# A nanobody against a bacterial MIP18 family-like protein

The target is a bacterial MIP18 family-like domain-containing protein, possibly just one domain of it, and the binder is a 121-residue nanobody. All structures are predicted, and every effect comes from comparing those models rather than from measurement.

Target sequence: MADIEKIKQSLKEVIDPEIGMNVVDLNMIKDIEITNDVVKVKMVLTVPGCPLAAFLKEEVKRKTEEVSEGKKVTVEMLDEKWVPPNF

Starting design: QVQLVESGGGLVQAGGSLRLSCAASGYTDSIRIVGWFRQAPGKEREGVAAMILRYEYPLYADSVKGRFTISRDKGKNTVYLQMDSLKPEDTATYYCAAYAAINPHKLYLQWGQGTQVTVSS

Predicted starting complex, target first:
């Protein structure tokens, strides 16, 4: 069964191109929802209008899929403003 | 390792201004973000302003937006917080923090010792 910690560990391989740090440590992953059929990852971008947003979204999807045991993975880009961790 | 030293705190009347400095030394090339935080007695530490250094992209807490300005002197490895229109509610110990990336899989957060800002009514 997929689990949130396994997904977070996989997502540490995804590097934000604006900062050069993984998306998990940057607090860009806001929620991970797992049902019987679906894993939904909710995230934010560090900079509005990032031209690599589609690439980053696809990388998050791909790395989540690697550890989600065949479940459908969706990635939702949230409309909220990013702040750094512990802010 | 990164070391941070804050300076510029003091006592000021409401409506006044102060400029805080955060001087960085050591492995400063590893620093990706500099943040300013504050903590008043009996309250949780809160973020005030931050800058993504690569693009000098500023972020502000809503409570200070329009009054505080974060800036950088790259040649001196120093980040500043210009605090204008100060209110008694801004009274706190102010800390700078460096978000450092020695490798992309581990974010390291280094704190300064803090500088006191007191705003009298």
């Amino acid at each position: 069964m997929a689990d949130i910690e396994k997904i977070k560990q996989s997502l540490k391989e995804v590097i934000d191109p604006e900062i050069g740090m993984n998306v998990v440590d940057l607090n860009m992953i806001k929620d991970i929802e797992i049902t019987n059929d679906v894993v939904k990852v909710k995230m934010v971008l560090t900079v509005p209008g990032c031209p690599l947003a589609a690439f980053l979204k696809e990388e998050v999807k791909r790395k989540t899929e690697e550890v989600s045991e065949g479940k459908k993975v969706t990635v939702e880009m949230l409309d909220e403003k990013w702040v750094p961790p512990n802010f | 390792q990164v070391q941070l030293v804050e300076s510029g705190g003091g006592l000021v009347q409401a409506g006044g201004s102060l400029r805080l400095s955060c001087a960085a030394s050591g492995y400063t090339d590893s620093i990706r973000i500099v943040g300013w935080f504050r903590q008043a007695p009996g309250k949780e530490r809160e973020g005030v302003a931050a800058m993504i250094l690569r693009y000098e992209y500023p972020l502000y807490a809503d409570s200070v937006k329009g009054r505080f300005t974060i800036s950088r002197d790259k040649g001196k490895n120093t980040v500043y917080l210009q605090m204008d229109s100060l209110k008694p509610e801004d009274t706190a110990t102010y800390y700078c923090a460096a978000y450092a990336a020695i490798n992309p899989h581990k974010l390291y957060l280094q704190w300064g010792q803090g500088t006191q800002v007191t705003v009298s009514s």

Numbering runs sequentially along each chain, without an antibody scheme. The nanobody sits across mostly loop residues of the target. Its CDR1 meets target Ile19 and Trp82, while CDR2 reaches from Pro17 and Glu18 to Val47, Pro48 and the C-terminal stretch. CDR3 runs past target Ile15, Met21, Asn22 and Asp25 to Pro84, Pro85 and Asn86. In the framework, binder Phe37 lies against target Asn86 and Phe87, and the Tyr60 backbone hydrogen-bonds to target Lys81.

Each design adds binder mutations to the incumbent, the best design so far, and is judged against it.

## The CDR3 face and the CDR2 edge

Tyr99Asp with Leu107Arg, both in CDR3, is predicted to be very harmful. In the incumbent, Tyr99 rests on target Pro84 and Pro85 and hydrogen-bonds to the Pro85 backbone. Leu107 covers target Met21, Asp25 and Pro85, with a backbone hydrogen bond to Asp25. The mutant cannot be placed reliably, perhaps because charges suit this largely nonpolar patch poorly.

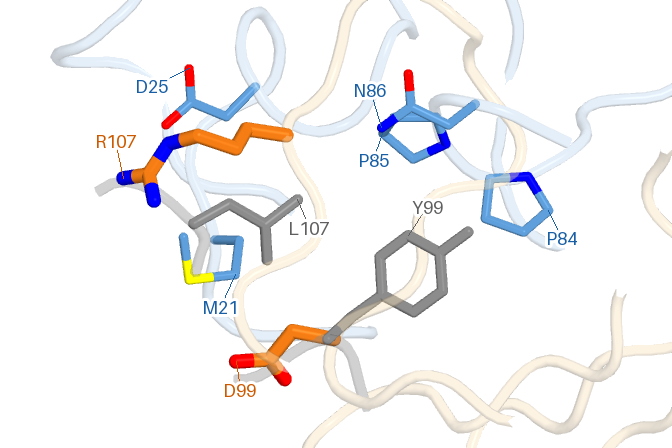
Tyr99Asp and Leu107Arg overlaid on the incumbent's pose near target Met21, Asp25, Pro84 and Pro85, with old side chains gray, new ones orange and target residues blue. Only one of the repeated predictions is pictured each time, with dashes for its possible hydrogen bonds; some don't hold up in repeat predictions, and the text doesn't count them.

In CDR2, Ile52Met and Arg54Met together are predicted to be harmful. Residue 52 keeps target Trp82 but trades Ile19 for Val47. Residue 54 gives up its hydrogen bond to the target Pro17 backbone and leans on Glu18 instead. Binder Ile33 also loses target Ile19, and Tyr60 its bond to target Lys81, suggesting a wider loosening.

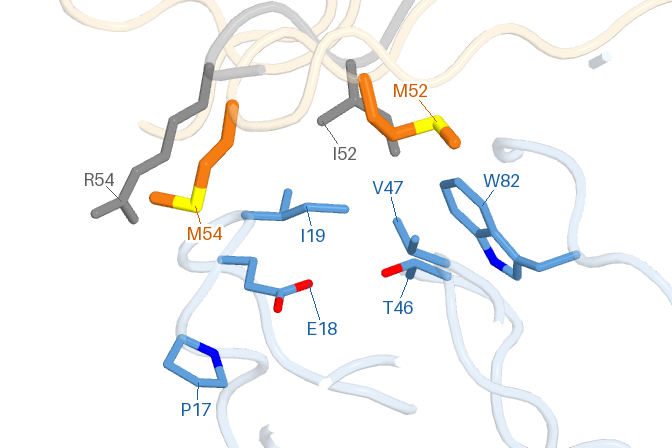
Ile52Met and Arg54Met among target Pro17, Glu18, Ile19, Val47 and Trp82.

The CDR3 pair Tyr99Lys and Asn103Ile is predicted to be strongly harmful, and leaves the binding mode uncertain. Asn103 only grazes target Met21, so losing the tyrosine ring from the target's prolines is the likelier cause.

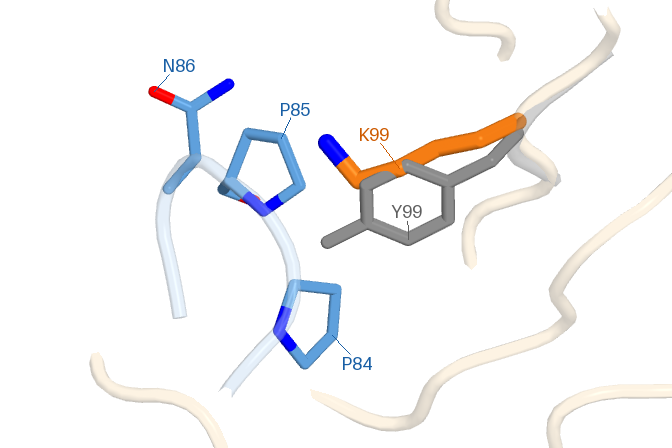
Tyr99Lys, superposed on the incumbent's pose, beside target Pro84, Pro85 and Asn86.

## CDR1 and the CDR3 loop

Combining Arg32Glu in CDR1 with Ala101Pro in CDR3 is predicted to be very harmful. Arg32 lies along target Ile19 and hydrogen-bonds to its backbone, and Ala101 touches target Met21. No dependable complex emerges. Glutamate cannot donate that bond and proline restricts the loop, so either could be responsible.

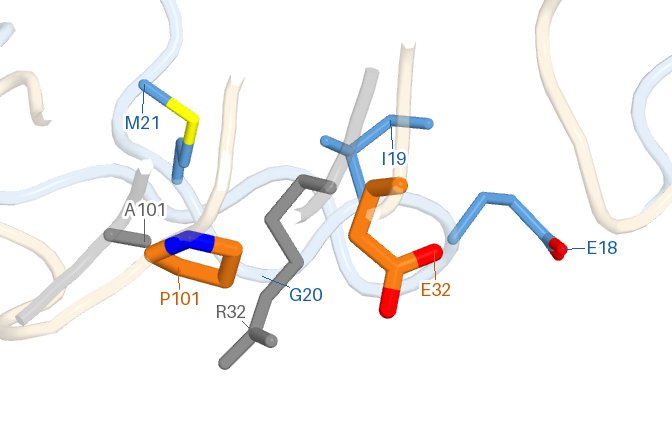
Arg32Glu and Ala101Pro near target Glu18, Ile19, Gly20 and Met21.

Ile33Trp in CDR1 plus Pro104Gln in CDR3 is predicted to be severely harmful, with no settled placement. Ile33 fits against target Ile19 and Trp82, where an indole may be too bulky. Pro104 contacts target Ile15 and makes backbone hydrogen bonds with Asn22, which a change in loop shape could disturb.

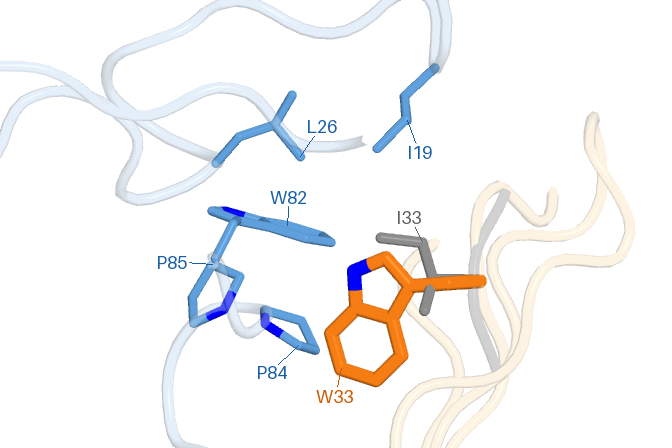
Ile33Trp laid onto the incumbent's pose, with target Ile19, Leu26 and Trp82.

Leu107Gly and Leu109Tyr, late in CDR3, are predicted to be very harmful. Glycine removes the side chain covering target Met21 and Pro85, while tyrosine adds bulk where Leu109 meets target Asn86. The model is too uncertain to separate these effects.

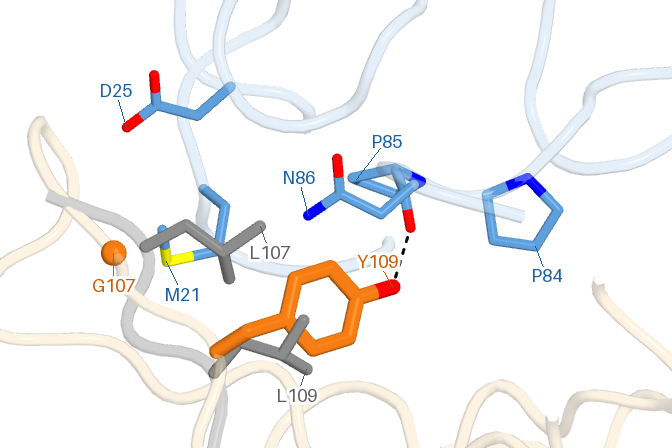
Leu107Gly and Leu109Tyr by target Met21, Asp25, Pro85 and Asn86.

A design carrying Tyr99Pro and Leu107Met in CDR3 is predicted to be highly harmful, and its docking is unresolved. Methionine is a mild substitute for leucine, whereas proline removes both the ring and the hydroxyl that face target Pro84 and Pro85.

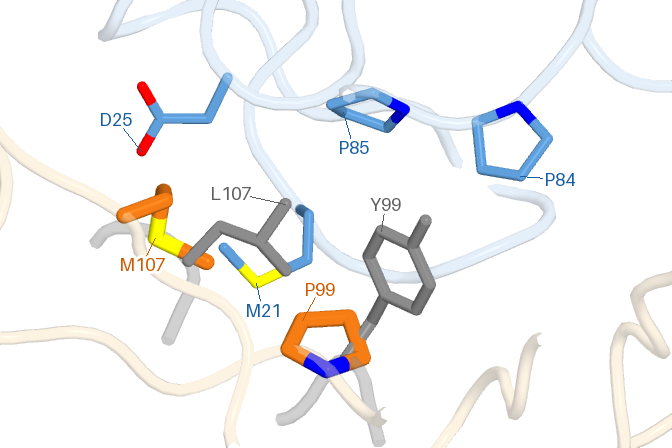
Tyr99Pro and Leu107Met overlaid on the incumbent's pose, near target Met21, Asp25, Pro84 and Pro85.

Pairing Ile33Val in CDR1 with Asn103Pro in CDR3 is predicted to be very harmful. No trustworthy arrangement is found. Valine may fall short of target Ile19 and Trp82, or proline may distort the loop passing target Met21.

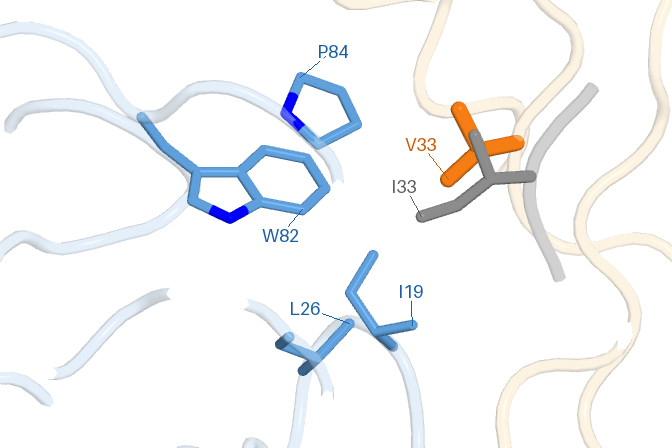
Ile33Val with target Ile19, Leu26, Trp82 and Pro84.

## Along the target's C-terminal stretch

Ala50Phe in CDR2 and Tyr99Trp in CDR3 are together predicted to be strongly harmful. Ala50 sits against target Pro84 and Phe87, and Tyr99 also meets Pro84. Enlarging both may crowd this stretch, though the model offers no firm geometry to check.

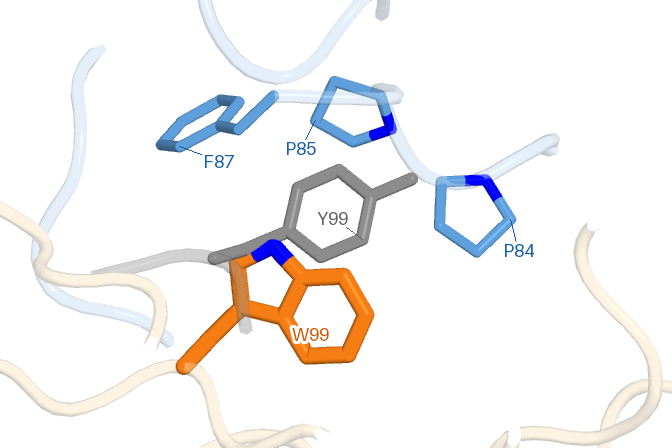
Tyr99Trp beside target Pro84, Pro85 and Phe87.

The CDR3 combination of Ala100Leu and Leu107Met is predicted to be helpful, and the design becomes the incumbent. Met107 preserves the leucine's contacts with target Met21, Asp25 and Pro85, including the backbone bond. Leu100 just brushes target Met21, where alanine had no stable contact. So small a change hardly explains the gain, but the tolerance of methionine points to Tyr99Pro as the earlier problem.

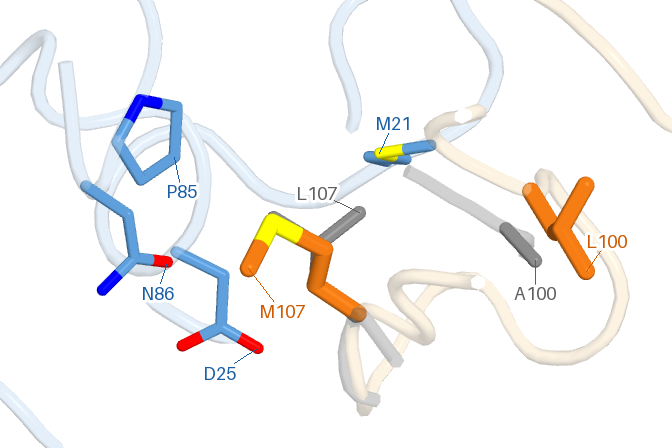
Ala100Leu and Leu107Met near target Met21, Asp25 and Pro85.

Tyr57Phe in CDR2 with Tyr99Phe in CDR3 is predicted to be very harmful. Phe57 still rests on target Val47 and Pro48. Phe99 keeps touching target Pro85 but loses Pro84 and the hydrogen bond to the Pro85 backbone. This suggests the Tyr99 hydroxyl matters, although the mutation is not tested alone.

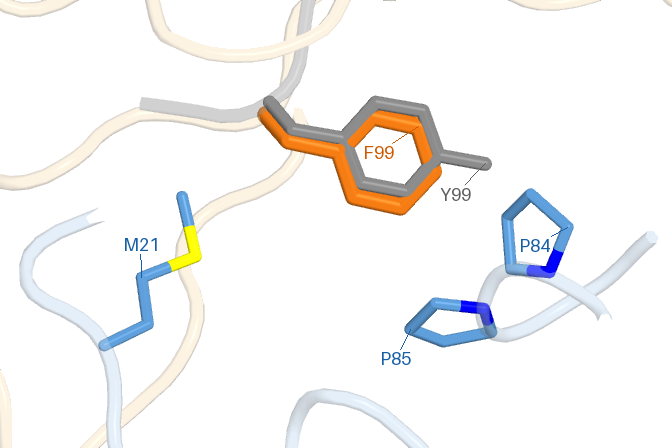
Tyr99Phe with target Met21, Pro84 and Pro85.

Ala50Trp and Tyr55Lys, both in CDR2, are predicted to be harmful. Lys55 replaces a hydrogen bond to target Glu18 with a salt bridge, and Trp50 contacts target Val83 and Pro84 where alanine touched Phe87. Binder Phe37 loses Phe87, which now meets Met107 and Leu109, and Met107 loses its bond to target Asp25. The indole may displace the target's tail at a cost the salt bridge does not repay.

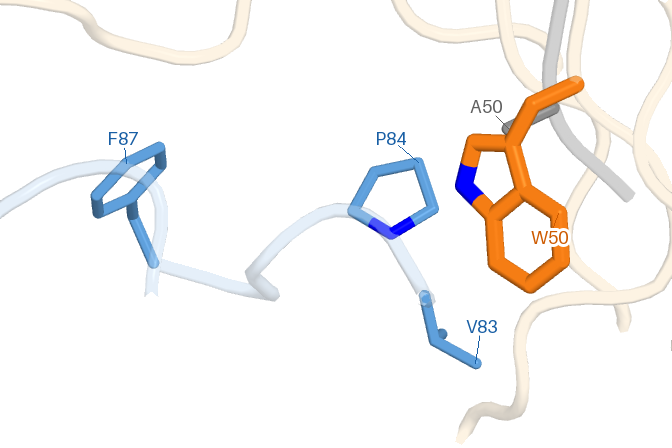
Ala50Trp against target Val83, Pro84 and Phe87.

Arg32Lys in CDR1 alongside Tyr99Arg in CDR3 is predicted to be severely harmful, and the complex is poorly defined. Lysine keeps the charge but may miss the target Ile19 backbone. Arginine, like every other replacement tried at 99, lacks the phenol that seems to suit target Pro84 and Pro85.

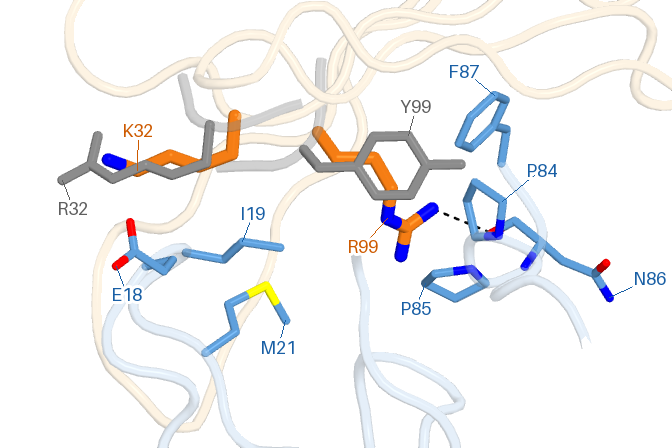
Arg32Lys and Tyr99Arg with target Ile19, Met21, Pro84 and Pro85.

Leu59Asn in CDR2 with Met107Ile in CDR3 is predicted to be harmless but no improvement, so the incumbent stays. Residue 59 moves from target Trp82 to Lys81 and Pro84. Ile107 retains the contacts with target Met21, Asp25 and Pro85, suggesting that several sizeable hydrophobic side chains can serve here.

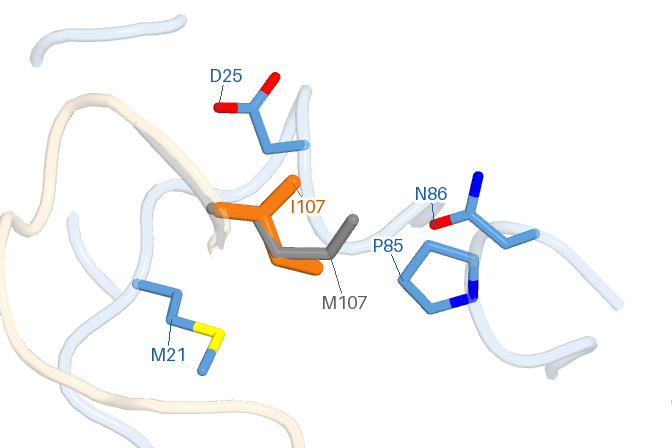
Met107Ile by target Met21, Asp25 and Pro85.

## Around target Ile15, Glu18 and Asn22

Glu56Gly in CDR2 and Pro104Gly in CDR3 are jointly predicted to be helpful, and both are carried forward. Residue 56 has no lasting target contact before or after. Gly104 gives up the proline's contacts, but binder His105 takes over both target Ile15 and the backbone pairing with Asn22, releasing target Lys12. Added flexibility may let the loop settle differently, though the gain cannot be assigned to either glycine.

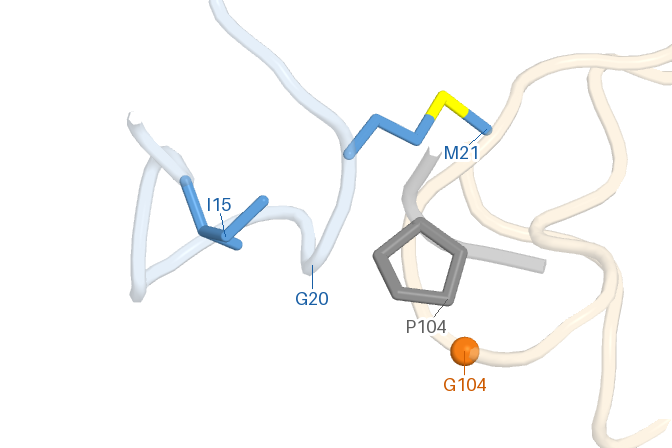
Pro104Gly near target Ile15, Gly20 and Met21.

Tyr55Ile in CDR2 plus Tyr108Ala in CDR3 is predicted to be helpful, giving a new incumbent. Ile55 only skims target Glu18 and Val47, losing the tyrosine's close contact and its hydrogen bond to Glu18. Residue 108 makes no consistent contact in either form. Binder Leu59 gains target Pro84, but the contacts do not clearly account for the improvement.

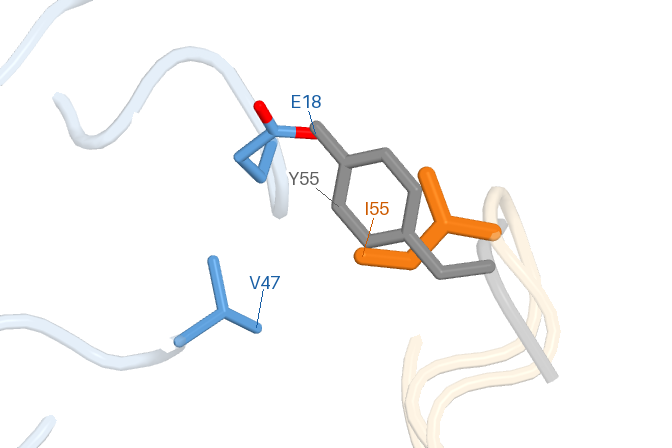
Tyr55Ile beside target Glu18 and Val47.

Leu59Ile in CDR2 and His105Asp in CDR3 are predicted to be harmless, with no real change, and are not kept. Ile59 matches leucine against target Trp82, Pro84 and Phe87. Asp105 loses target Met21 and the bond to the Gly20 backbone, yet retains Ile15 and the Asn22 bonds. Those bonds use the binder's main chain, which may explain the tolerance.

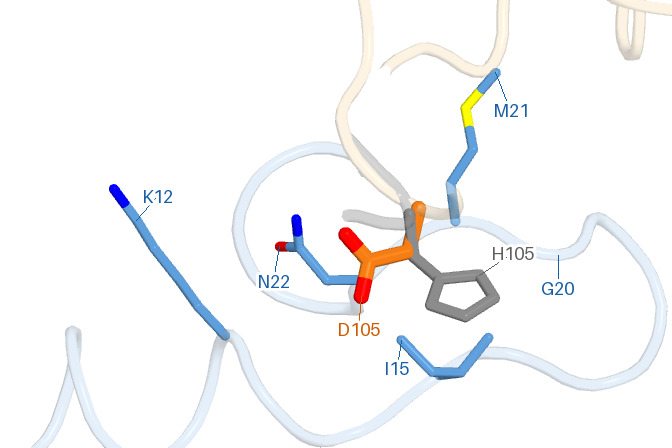
His105Asp with target Ile15, Gly20, Met21 and Asn22.

## Beside target Trp82

Ile33Tyr in CDR1 with Leu59Ala in CDR2 is predicted to be very harmful, and no convincing fit is found. Tyrosine may overfill the space by target Ile19 and Trp82, while alanine shortens the side chain spanning target Trp82, Pro84 and Phe87.

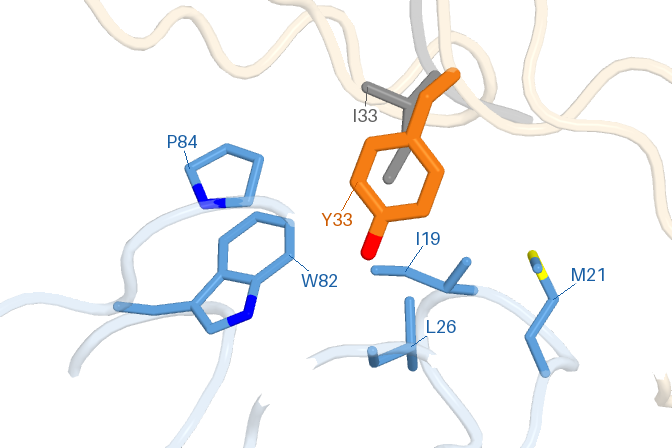
Ile33Tyr among target Ile19, Met21, Leu26 and Trp82.

Ile52Phe in CDR2 and Leu109Phe in CDR3 are predicted to be strongly harmful. Rings replace the aliphatic side chains that meet target Ile19 and Trp82 (residue 52) and Asn86 (residue 109). The orientation becomes uncertain, possibly because one or both sites are shape-sensitive.

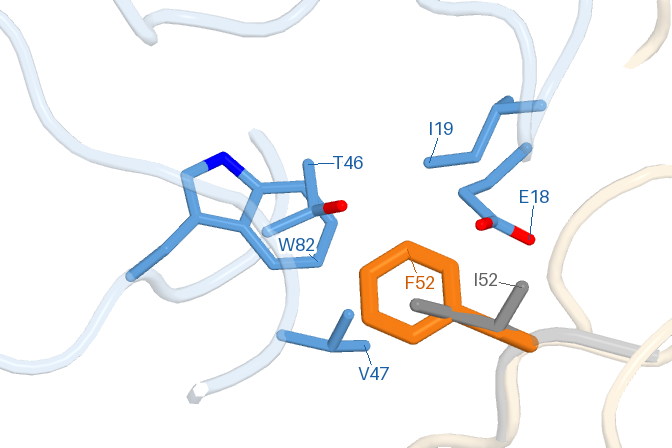
Ile52Phe superposed on the incumbent's pose, near target Ile19, Val47 and Trp82.

## The resulting complex

The best design carries Tyr55Ile, Glu56Gly, Ala100Leu, Pro104Gly, Leu107Met and Tyr108Ala. It is predicted to be far better than the start, with a confidently modelled interface in which binder Arg54 now forms a salt bridge with target Glu18.

Final design: QVQLVESGGGLVQAGGSLRLSCAASGYTDSIRIVGWFRQAPGKEREGVAAMILRIGYPLYADSVKGRFTISRDKGKNTVYLQMDSLKPEDTATYYCAAYLAINGHKMALQWGQGTQVTVSS

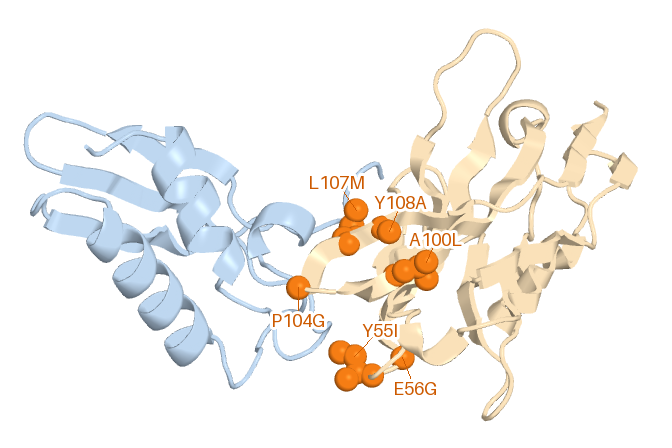
The whole final complex, with the target pale blue, the binder pale orange and side chains that differ from the start as orange spheres.

## What this target wants

The predictions favor a hydrophobic interface secured by hydrogen bonds to the target backbone. They most consistently favor binder Tyr99 against target Pro84 and Pro85. They also favor Ile33 and Ile52 against target Ile19 and Trp82, Arg32 bonded to the Ile19 backbone, and Arg54 near target Glu18.

Binder position 107 suits methionine, isoleucine or leucine over target Met21 and Pro85. Position 59 accepts leucine or isoleucine, and apparently asparagine. At 105, backbone pairing with target Asn22 seems more important than the side chain. The predicted gains come largely with changes at peripheral positions, including glycines at 56 and 104.

The models argue against replacing Tyr99, placing aromatic bulk at 33, 50, 52 or 109, putting glycine or arginine at 107, and adding prolines within CDR3. Every mutation is tested with a partner, so these preferences remain inferences.